# Fitting a nanobody to a Knr4/Smi1-like domain

This site asks a binder to cover aromatic and aliphatic side chains while accommodating the charged groups beside them, which are costly to take out of water without a partner. The target is a Knr4/Smi1-like domain-containing protein from Gemmataceae, and the binder is a nanobody. No design here has been made or assayed; structures and binding outcomes alike are computed.

Target sequence: MELREVLRGDKHQWDGNTPISPVDLADLVVWSPALLPTEYLDLLRLSNGGHASLAGYPSYARIWPARAVIEYNRVYEIQQCVPGFVGFGDDGGEVLIGFDTRHDSPYPIRAVPFTPMEWSSAIDVADDFHEFIGRMLQRG

Starting nanobody: EVQLVESGGGLVQAGGSLRLSCVASGITISGLGMAWYRQPPGNERDWVATIYIGKIEYADSVKGRFTVSRDNAKNTLYLQMNSLEPEDTATYYCWDDLNEIWGQGTLVTVSS

The predicted pose of the binder on its target:
Amino acid sequence: MELREVLRGDKHQWDGNTPISPVDLADLVVWSPALLPTEYLDLLRLSNGGHASLAGYPSYARIWPARAVIEYNRVYEIQQCVPGFVGFGDDGGEVLIGFDTRHDSPYPIRAVPFTPMEWSSAIDVADDFHEFIGRMLQRG
Amino acid sequence: EVQLVESGGGLVQAGGSLRLSCVASGITISGLGMAWYRQPPGNERDWVATIYIGKIEYADSVKGRFTVSRDNAKNTLYLQMNSLEPEDTATYYCWDDLNEIWGQGTLVTVSS
């Protein structure tokens, strides 16, 4: 399912934001400790973050605007606590969602709680971003 | 839909105190990144404070006088303002980083 076509229609549960600015997209790419998945960047070009309910785990997710990605990875010291984890969202509570860049692309998607913020607390979410975003865009 | 509504503003004498509230609806506040800003009359909005999980950051001009807190059960962010000065006169706004939305603002006037 193509992101652009899905988001143009009325058959999705995604509650999104305006498209990312070119400056913010460039800043995100320059900031990132790992190459970011193309489909993730494509989503941001259409919707700079957003949220939806999902089937399965987690039952709700937010994808952060790019400015928040840069800010929260830094403020919460995510790479220091969970080396190789690049946070891009949360479950609406105190569980981070991110890319497991200890693996080559495509990165698995993992959930890591804020407390304790460590790999031993990580939970599998999806095999890659394509699977994850597909779940968020499904109609209810 | 996320909506932020500030309240608690008013007229207060220098040296006084006020407590502002920001009630969120349409989403539960998590404290990941919510902020207070203020806009003095005829000026730009200035950052006041940001609350994160496990830490709070304040502008130098308000440190020691203002305190941010939250009540998750009431879905509310607070700004306790003590030792108010005429320079604190402004419209105060809350801001939600994740939804990129502002509240409507609440006016604080500090008379000398």

Numbering runs sequentially along each chain and follows no antibody scheme. In the starting model, the binder's CDR1 and CDR2 loops gather around target Tyr72, Tyr76 and Phe114, while CDR3 reaches across to target Arg62, Trp64 and Pro65. Each step modifies the current lead, meaning the best design so far.

## 1. G33D and E100G

Relative to the starting design, G33D with E100G makes the predicted interaction much weaker. Binder Gly33 in CDR1 hydrogen-bonds through its backbone to target Tyr72, and Glu100 in CDR3 rests against target Pro65. The variant has no reliable pose, so crowding by the new aspartate is only a possible cause. Neither replacement is kept.

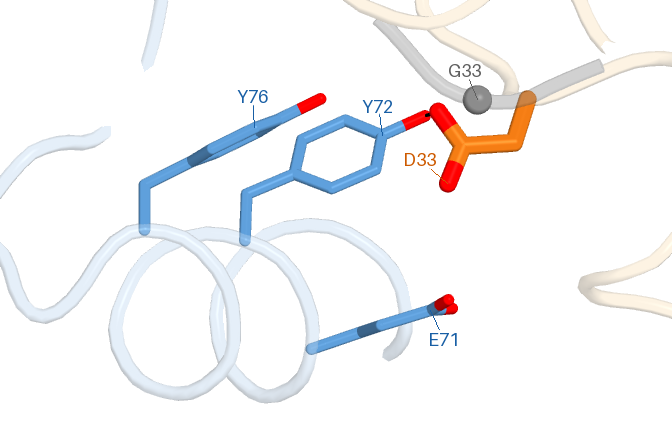
G33D near target Glu71, Tyr72 and Tyr76, with the old side chain in gray, the new one in orange and target residues in blue. Each close-up shows one of several predicted models, with close polar atoms joined by dashes; some don't hold up in repeat predictions, and the text doesn't count them.

## 2. D97S and E100L

D97S and E100L leave the nanobody a stronger predicted binder. In CDR3, Ser97 keeps the aspartate's hydrogen bond to target Tyr72 while removing a negative charge near target Glu71. Binder Leu100 retains contact with target Pro65 and adds Asn17, although the Gly33 backbone bond is lost. Reduced repulsion or better nonpolar packing could explain the gain, and both replacements enter the current lead.

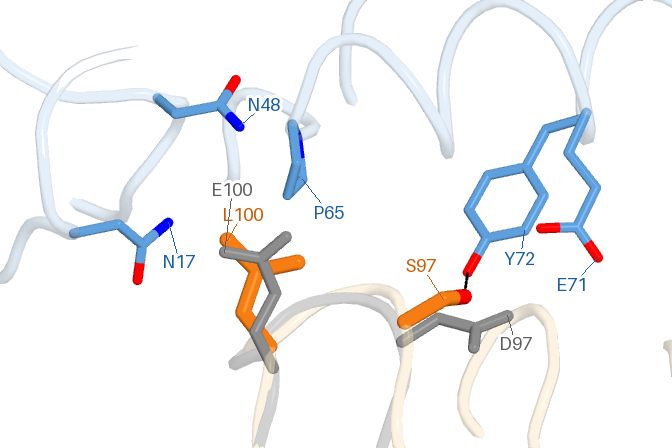
D97S and E100L with target Asn17, Pro65, Glu71 and Tyr72.

## 3. G31N

Once G31N is introduced, the nanobody is predicted to bind more tightly. Gly31 in CDR1 only grazes target Arg62, whereas asparagine hydrogen-bonds to that arginine and to the backbone of target Gly93. An amide can both donate and accept hydrogen bonds, which probably suits this polar patch. The gain belongs to this replacement alone, and it is carried forward.

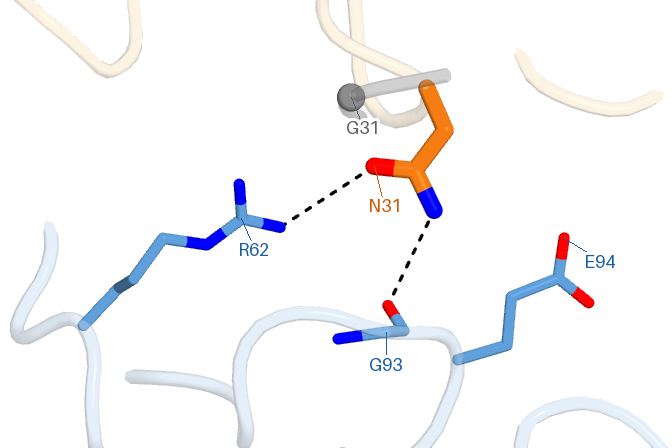
G31N beside target Arg62, Gly93 and Glu94.

## 4. L32H and S97K

Compared with the current lead, L32H and S97K greatly weaken the modelled interaction. Leu32 in CDR1 sits among target Trp64, Tyr72, Asp90 and Phe114, its backbone bonded to Tyr76, while binder Ser97 bonds to target Tyr72. The variant cannot be placed with confidence and is dropped. A polar ring or a long, charged lysine may fit poorly around that tyrosine.

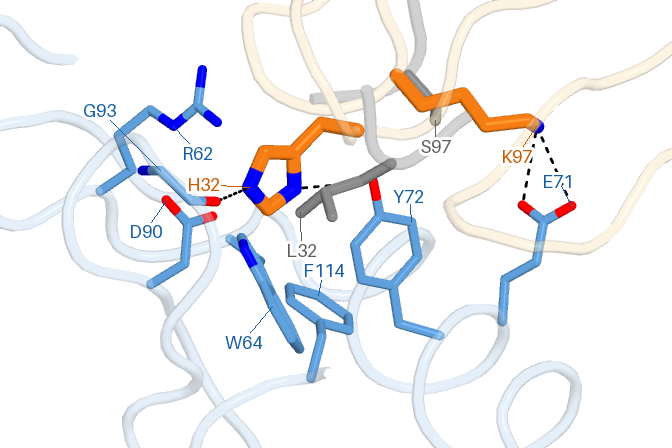
L32H and S97K among target Trp64, Glu71, Tyr72, Asp90 and Phe114.

## 5. Y52R and L98F

Y52R and L98F leave a much weaker binder in the prediction. In the lead, Tyr52 of CDR2 hydrogen-bonds to target Glu71 and lies along the helical surface of Glu71, Tyr72, Val75 and Tyr76. Leu98 of CDR3 meets target Arg62 and Trp64. No dependable arrangement emerges for the variant, so the cost of removing one ring cannot be separated from that of adding another. The lead stands.

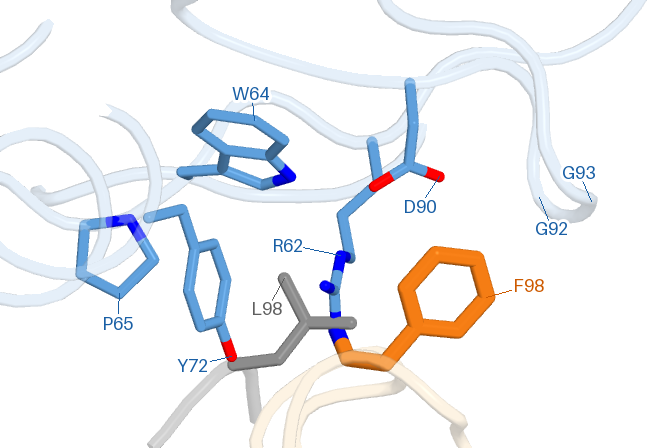
L98F with target Arg62, Trp64, Pro65 and Tyr72.

## 6. L32Y and I53K

With L32Y and I53K in place, expected binding becomes far weaker. Ile53 in CDR2 contacts target Tyr76, Glu94 and Phe114, and its backbone bonds to Tyr76. Lysine could bring charge against those rings, while tyrosine might crowd the neighbouring space held by binder Leu32. The variant's placement is too uncertain to confirm either idea, and it is set aside.

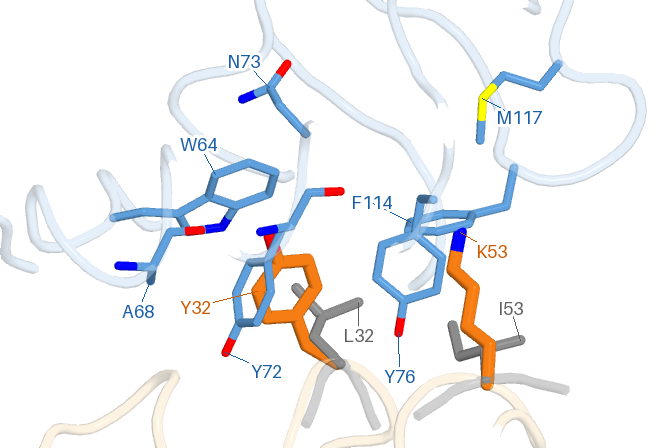
L32Y and I53K laid onto the earlier design's pose, near target Trp64, Tyr72, Tyr76 and Phe114.

## 7. Y52L and L98E

Against the current lead, Y52L and L98E make the computed interaction much weaker. Leucine lacks the hydroxyl that binder Tyr52 can offer target Glu71, and glutamate puts a charge where binder Leu98 meets target Trp64. Target Arg62 might seem a natural partner for that charge, but the model yields no trustworthy complex to support the pairing. Both replacements are discarded.

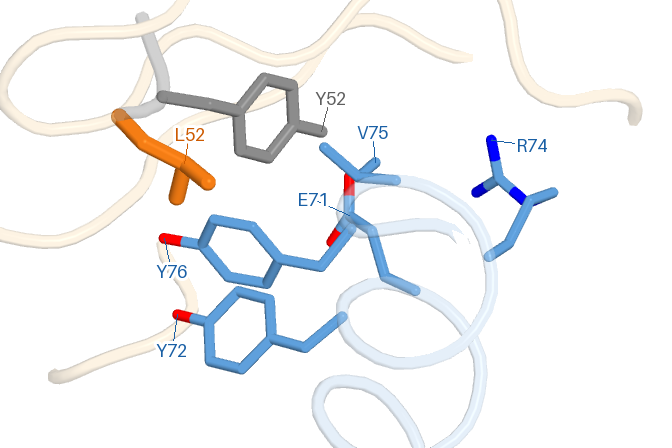
Y52L beside target Glu71, Tyr72, Val75 and Tyr76.

## 8. L32I and I53T

L32I and I53T leave the nanobody with far lower predicted affinity. Binder Leu32 and Ile53 both lean on target Phe114 in the lead, and their replacements have no well-defined contacts. Isoleucine moves a branch closer to the backbone, and threonine is smaller and more polar than the residue it replaces, so either might disturb the fit. The lead is unchanged.

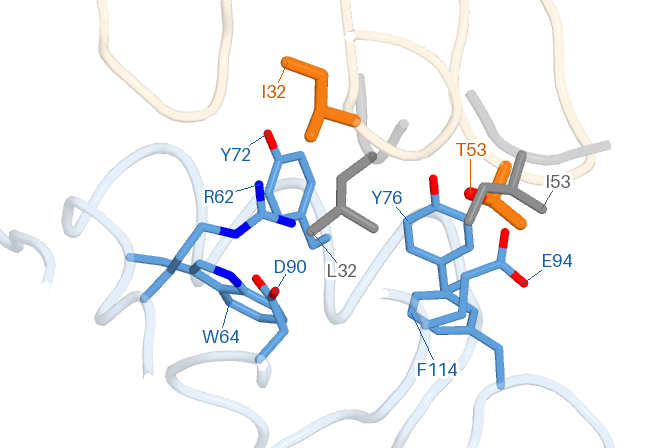
L32I and I53T overlaid on the earlier design's pose, with target Tyr72, Tyr76, Glu94 and Phe114.

## 9. L98F

Once L98F is introduced alone, the nanobody becomes a much weaker binder in the model. Like leucine, binder Phe98 contacts target Arg62 and Trp64, and it also reaches His51 and Pro65. These broader contacts do not explain the loss, though a rigid ring may sit less comfortably here. The replacement is dropped, and it could have been enough to cause the result of step 5.

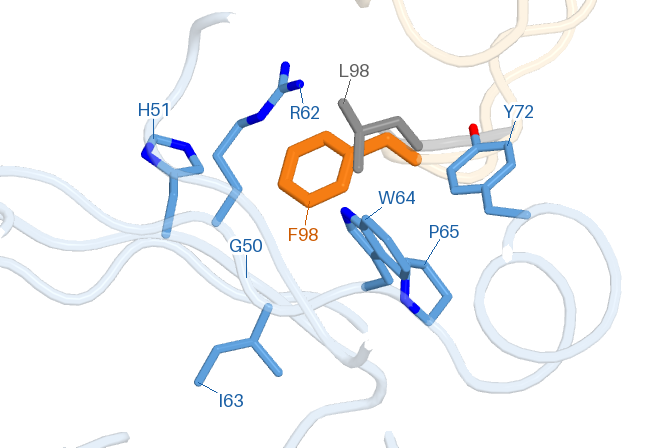
L98F among target His51, Arg62, Trp64 and Pro65.

## 10. L32T and L98I

Relative to the current lead, L32T and L98I sharply weaken the predicted interaction. Both binder leucines touch target Trp64, and both give way to side chains that branch next to the backbone. That shape may cover the tryptophan less well, but the variant's binding geometry is unresolved. Neither replacement goes forward.

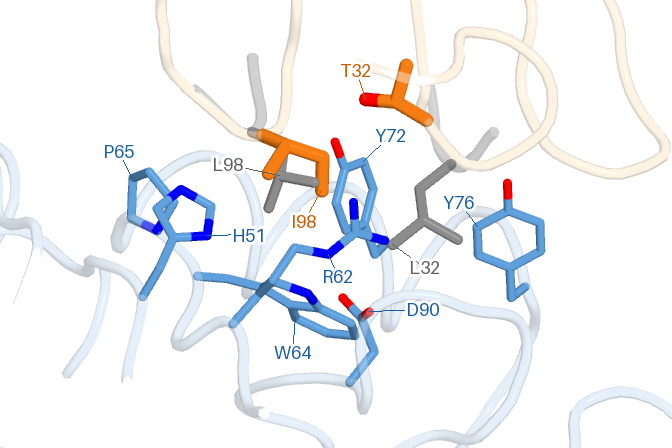
L32T and L98I placed on the earlier design's pose, near target Arg62, Trp64, Tyr72 and Asp90.

## 11. L32F and L100G

L32F and L100G leave a design expected to bind much more weakly. Binder Phe32 keeps most of leucine's contacts, losing target Phe114 and gaining packing against Tyr76 and Leu96. Next door, binder Asn31 loses its hydrogen bonds to target Arg62 and Gly93, while binder Gly100 makes no lasting contact where leucine covered target Asn17 and Pro65. Either loss could outweigh the new packing, and the lead is retained.

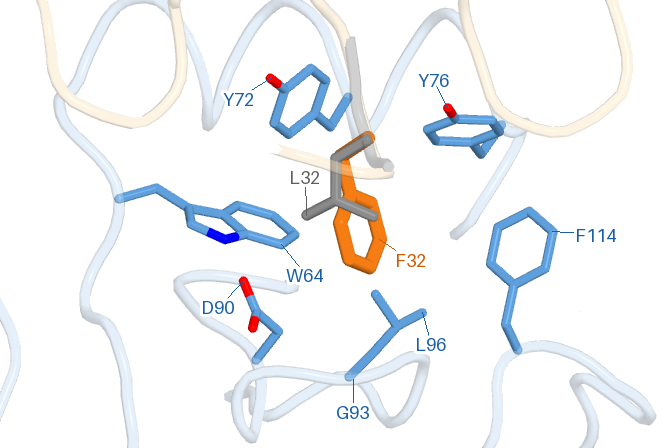
L32F with target Trp64, Tyr72, Tyr76, Leu96 and Phe114.

## 12. L32A and K55S

After L32A and K55S, computed binding becomes far weaker. Lys55 in CDR2 only brushes target Val75 in this lead, whereas binder Leu32 is surrounded by target aromatics. Alanine may leave a gap while offering no polar bond in return, but without a credible pose or separate replacements this remains an inference. The pair is not kept.

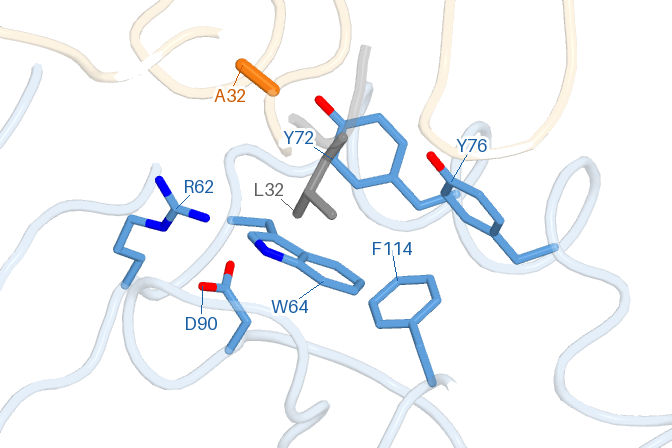
L32A superimposed on the earlier design's pose, among target Trp64, Tyr72, Asp90 and Phe114.

## 13. L32N and S97D

Compared with the current lead, L32N and S97D make the predicted interaction stronger. Binder Asn32 gives up leucine's packing and its backbone bond to target Tyr76, and hydrogen-bonds to target Arg62 instead. Binder Asp97 keeps the bond to target Tyr72 and also lies against it, and the binder's Gly33 backbone bonds to that tyrosine again. Meanwhile, binder Asn31 loses its bonds to target Arg62 and Gly93, and binder Tyr52 stops resting on target Glu71.

The gain seems to reflect a reorganized interface, with neither replacement separately creditable. The return of Asp97 also cautions against attributing step 2 simply to charge removal. Both replacements join the current lead.

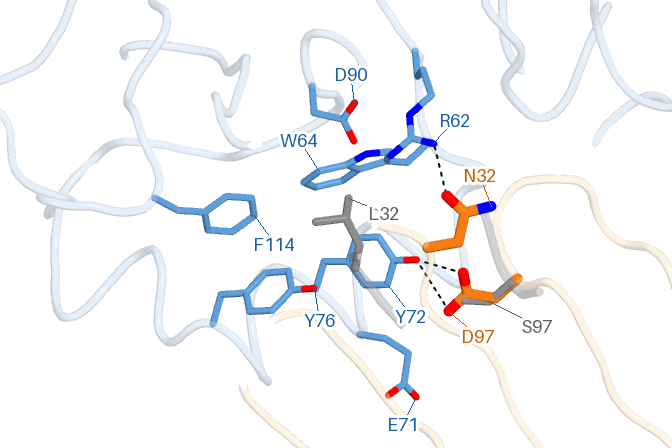
L32N and S97D with target Arg62, Glu71, Tyr72 and Tyr76.

## 14. K55L and L98V

K55L and L98V leave the nanobody a much weaker predicted binder. In the new lead, binder Lys55 lies against target Val75, bonds to its backbone and forms a salt bridge with target Glu77. A leucine side chain can supply neither polar interaction, and valine may fall short of target Trp64 and Tyr72, which binder Leu98 now touches. The variant finds no convincing pose and is dropped.

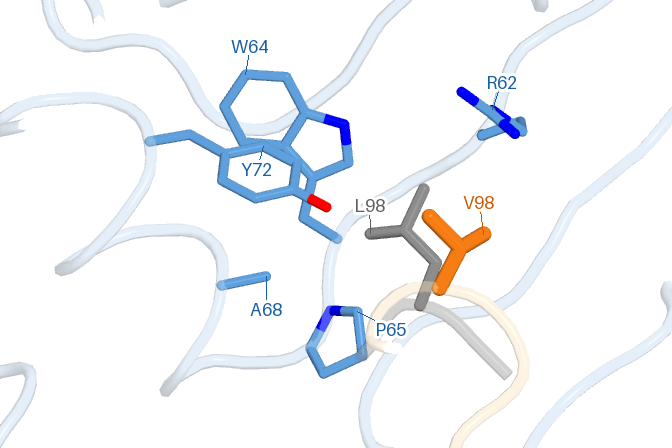
L98V laid onto the earlier design's pose, near target Trp64, Pro65 and Tyr72.

## 15. N32Y and Y52I

Once N32Y and Y52I are introduced, modelled binding becomes much weaker. Binder Tyr32 still bonds to target Arg62, adding a bond to Asp90 and contact with Tyr72, and binder Leu98 regains target Arg62. However, binder Ile52 holds only target Val75 and Tyr76, losing Tyr72. The packing of binder Lys55 and Asp97 also goes, as does a salt bridge from binder Glu57 to target Arg74. These scattered losses plausibly outweigh the gains, and the lead stays.

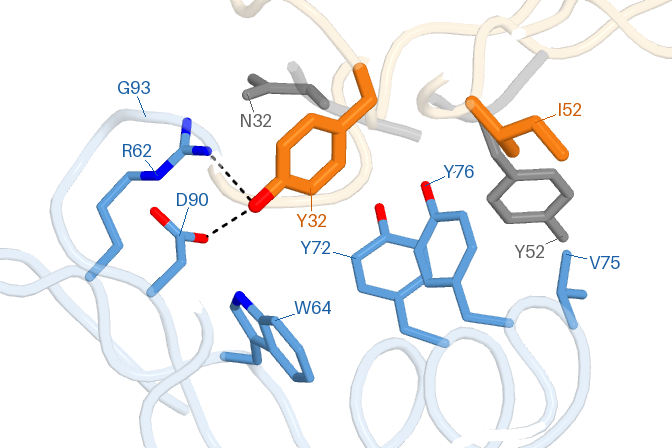
N32Y and Y52I among target Arg62, Tyr72, Val75, Tyr76 and Asp90.

## 16. I53P and L100E

Relative to the current lead, I53P and L100E make the expected interaction far weaker. Binder Pro53 keeps the backbone bond to target Tyr76 but loses isoleucine's packing against Tyr76 and Phe114, and binder Tyr52 also leaves Tyr76. Binder Glu100 stays on target Pro65, trading contact with Asn17 for a hydrogen bond to Asn48. A new backbone bond from binder Asn31 to target Arg62 and contact between binder Lys55 and target Tyr76 apparently cannot compensate. Neither replacement is adopted.

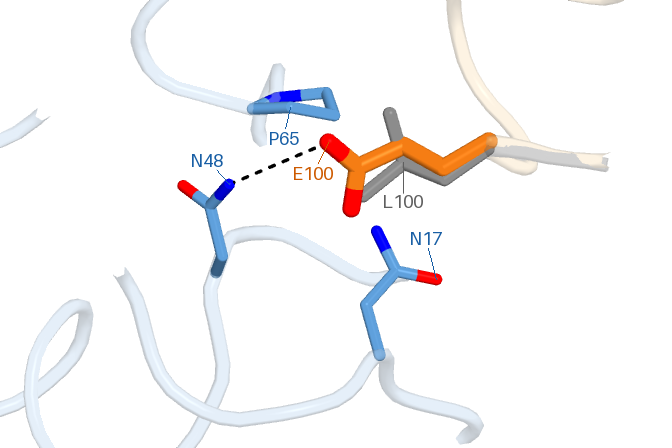
L100E beside target Asn17, Asn48 and Pro65.

## The resulting design and what the target wants

The best design is the lead from step 13, predicted to bind far better than the start. It carries G31N, L32N and E100L, with position 97 back at aspartate.

Final nanobody: EVQLVESGGGLVQAGGSLRLSCVASGITISNNGMAWYRQPPGNERDWVATIYIGKIEYADSVKGRFTVSRDNAKNTLYLQMNSLEPEDTATYYCWDDLNLIWGQGTLVTVSS

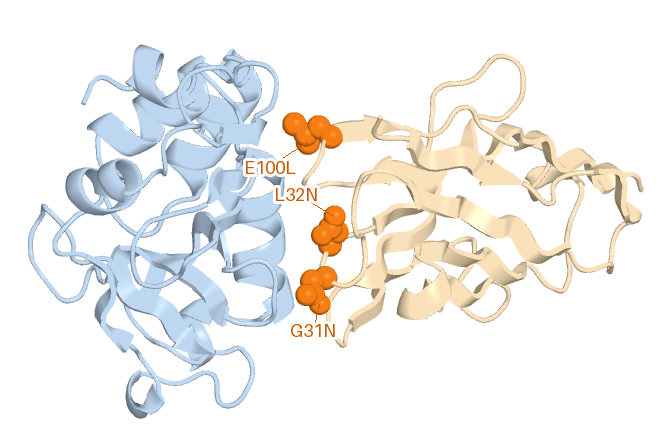
The whole final complex, with the target in pale blue, the binder in pale orange and side chains that differ from the start as orange spheres.

The predictions favor a binder that surrounds target Tyr72 and Tyr76. In the confidently modelled final interface, the binder's Gly33 backbone and Asp97 hydrogen-bond to Tyr72, its aromatic Tyr52 spans both rings and target Val75, and its aliphatic Ile53 covers target Tyr76 and Phe114. Serine can also supply the bond at position 97. Alongside this core, binder Lys55 and Glu57 provide complementary charges for target Glu77 and Arg74.

In CDR3, the models favor leucine at 98, against target Trp64 and Tyr72, and at 100, against target Asn17 and Pro65. In CDR1, they favor an asparagine that reaches target Arg62, from either 31 or 32. Position 32 can work through leucine's packing or asparagine's hydrogen bonding, though the latter is seen only alongside Asp97.

The clearest thing to avoid is phenylalanine at 98, which lowers predicted affinity despite touching more of the target. The predictions also disfavor designs that replace binder Gly33, Tyr52, Ile53 or Lys55, carry the other residues tried at 32 or 98, or put lysine at 97 or glycine or glutamate at 100. Those warnings all come from paired replacements, so the cost of each alone remains unknown.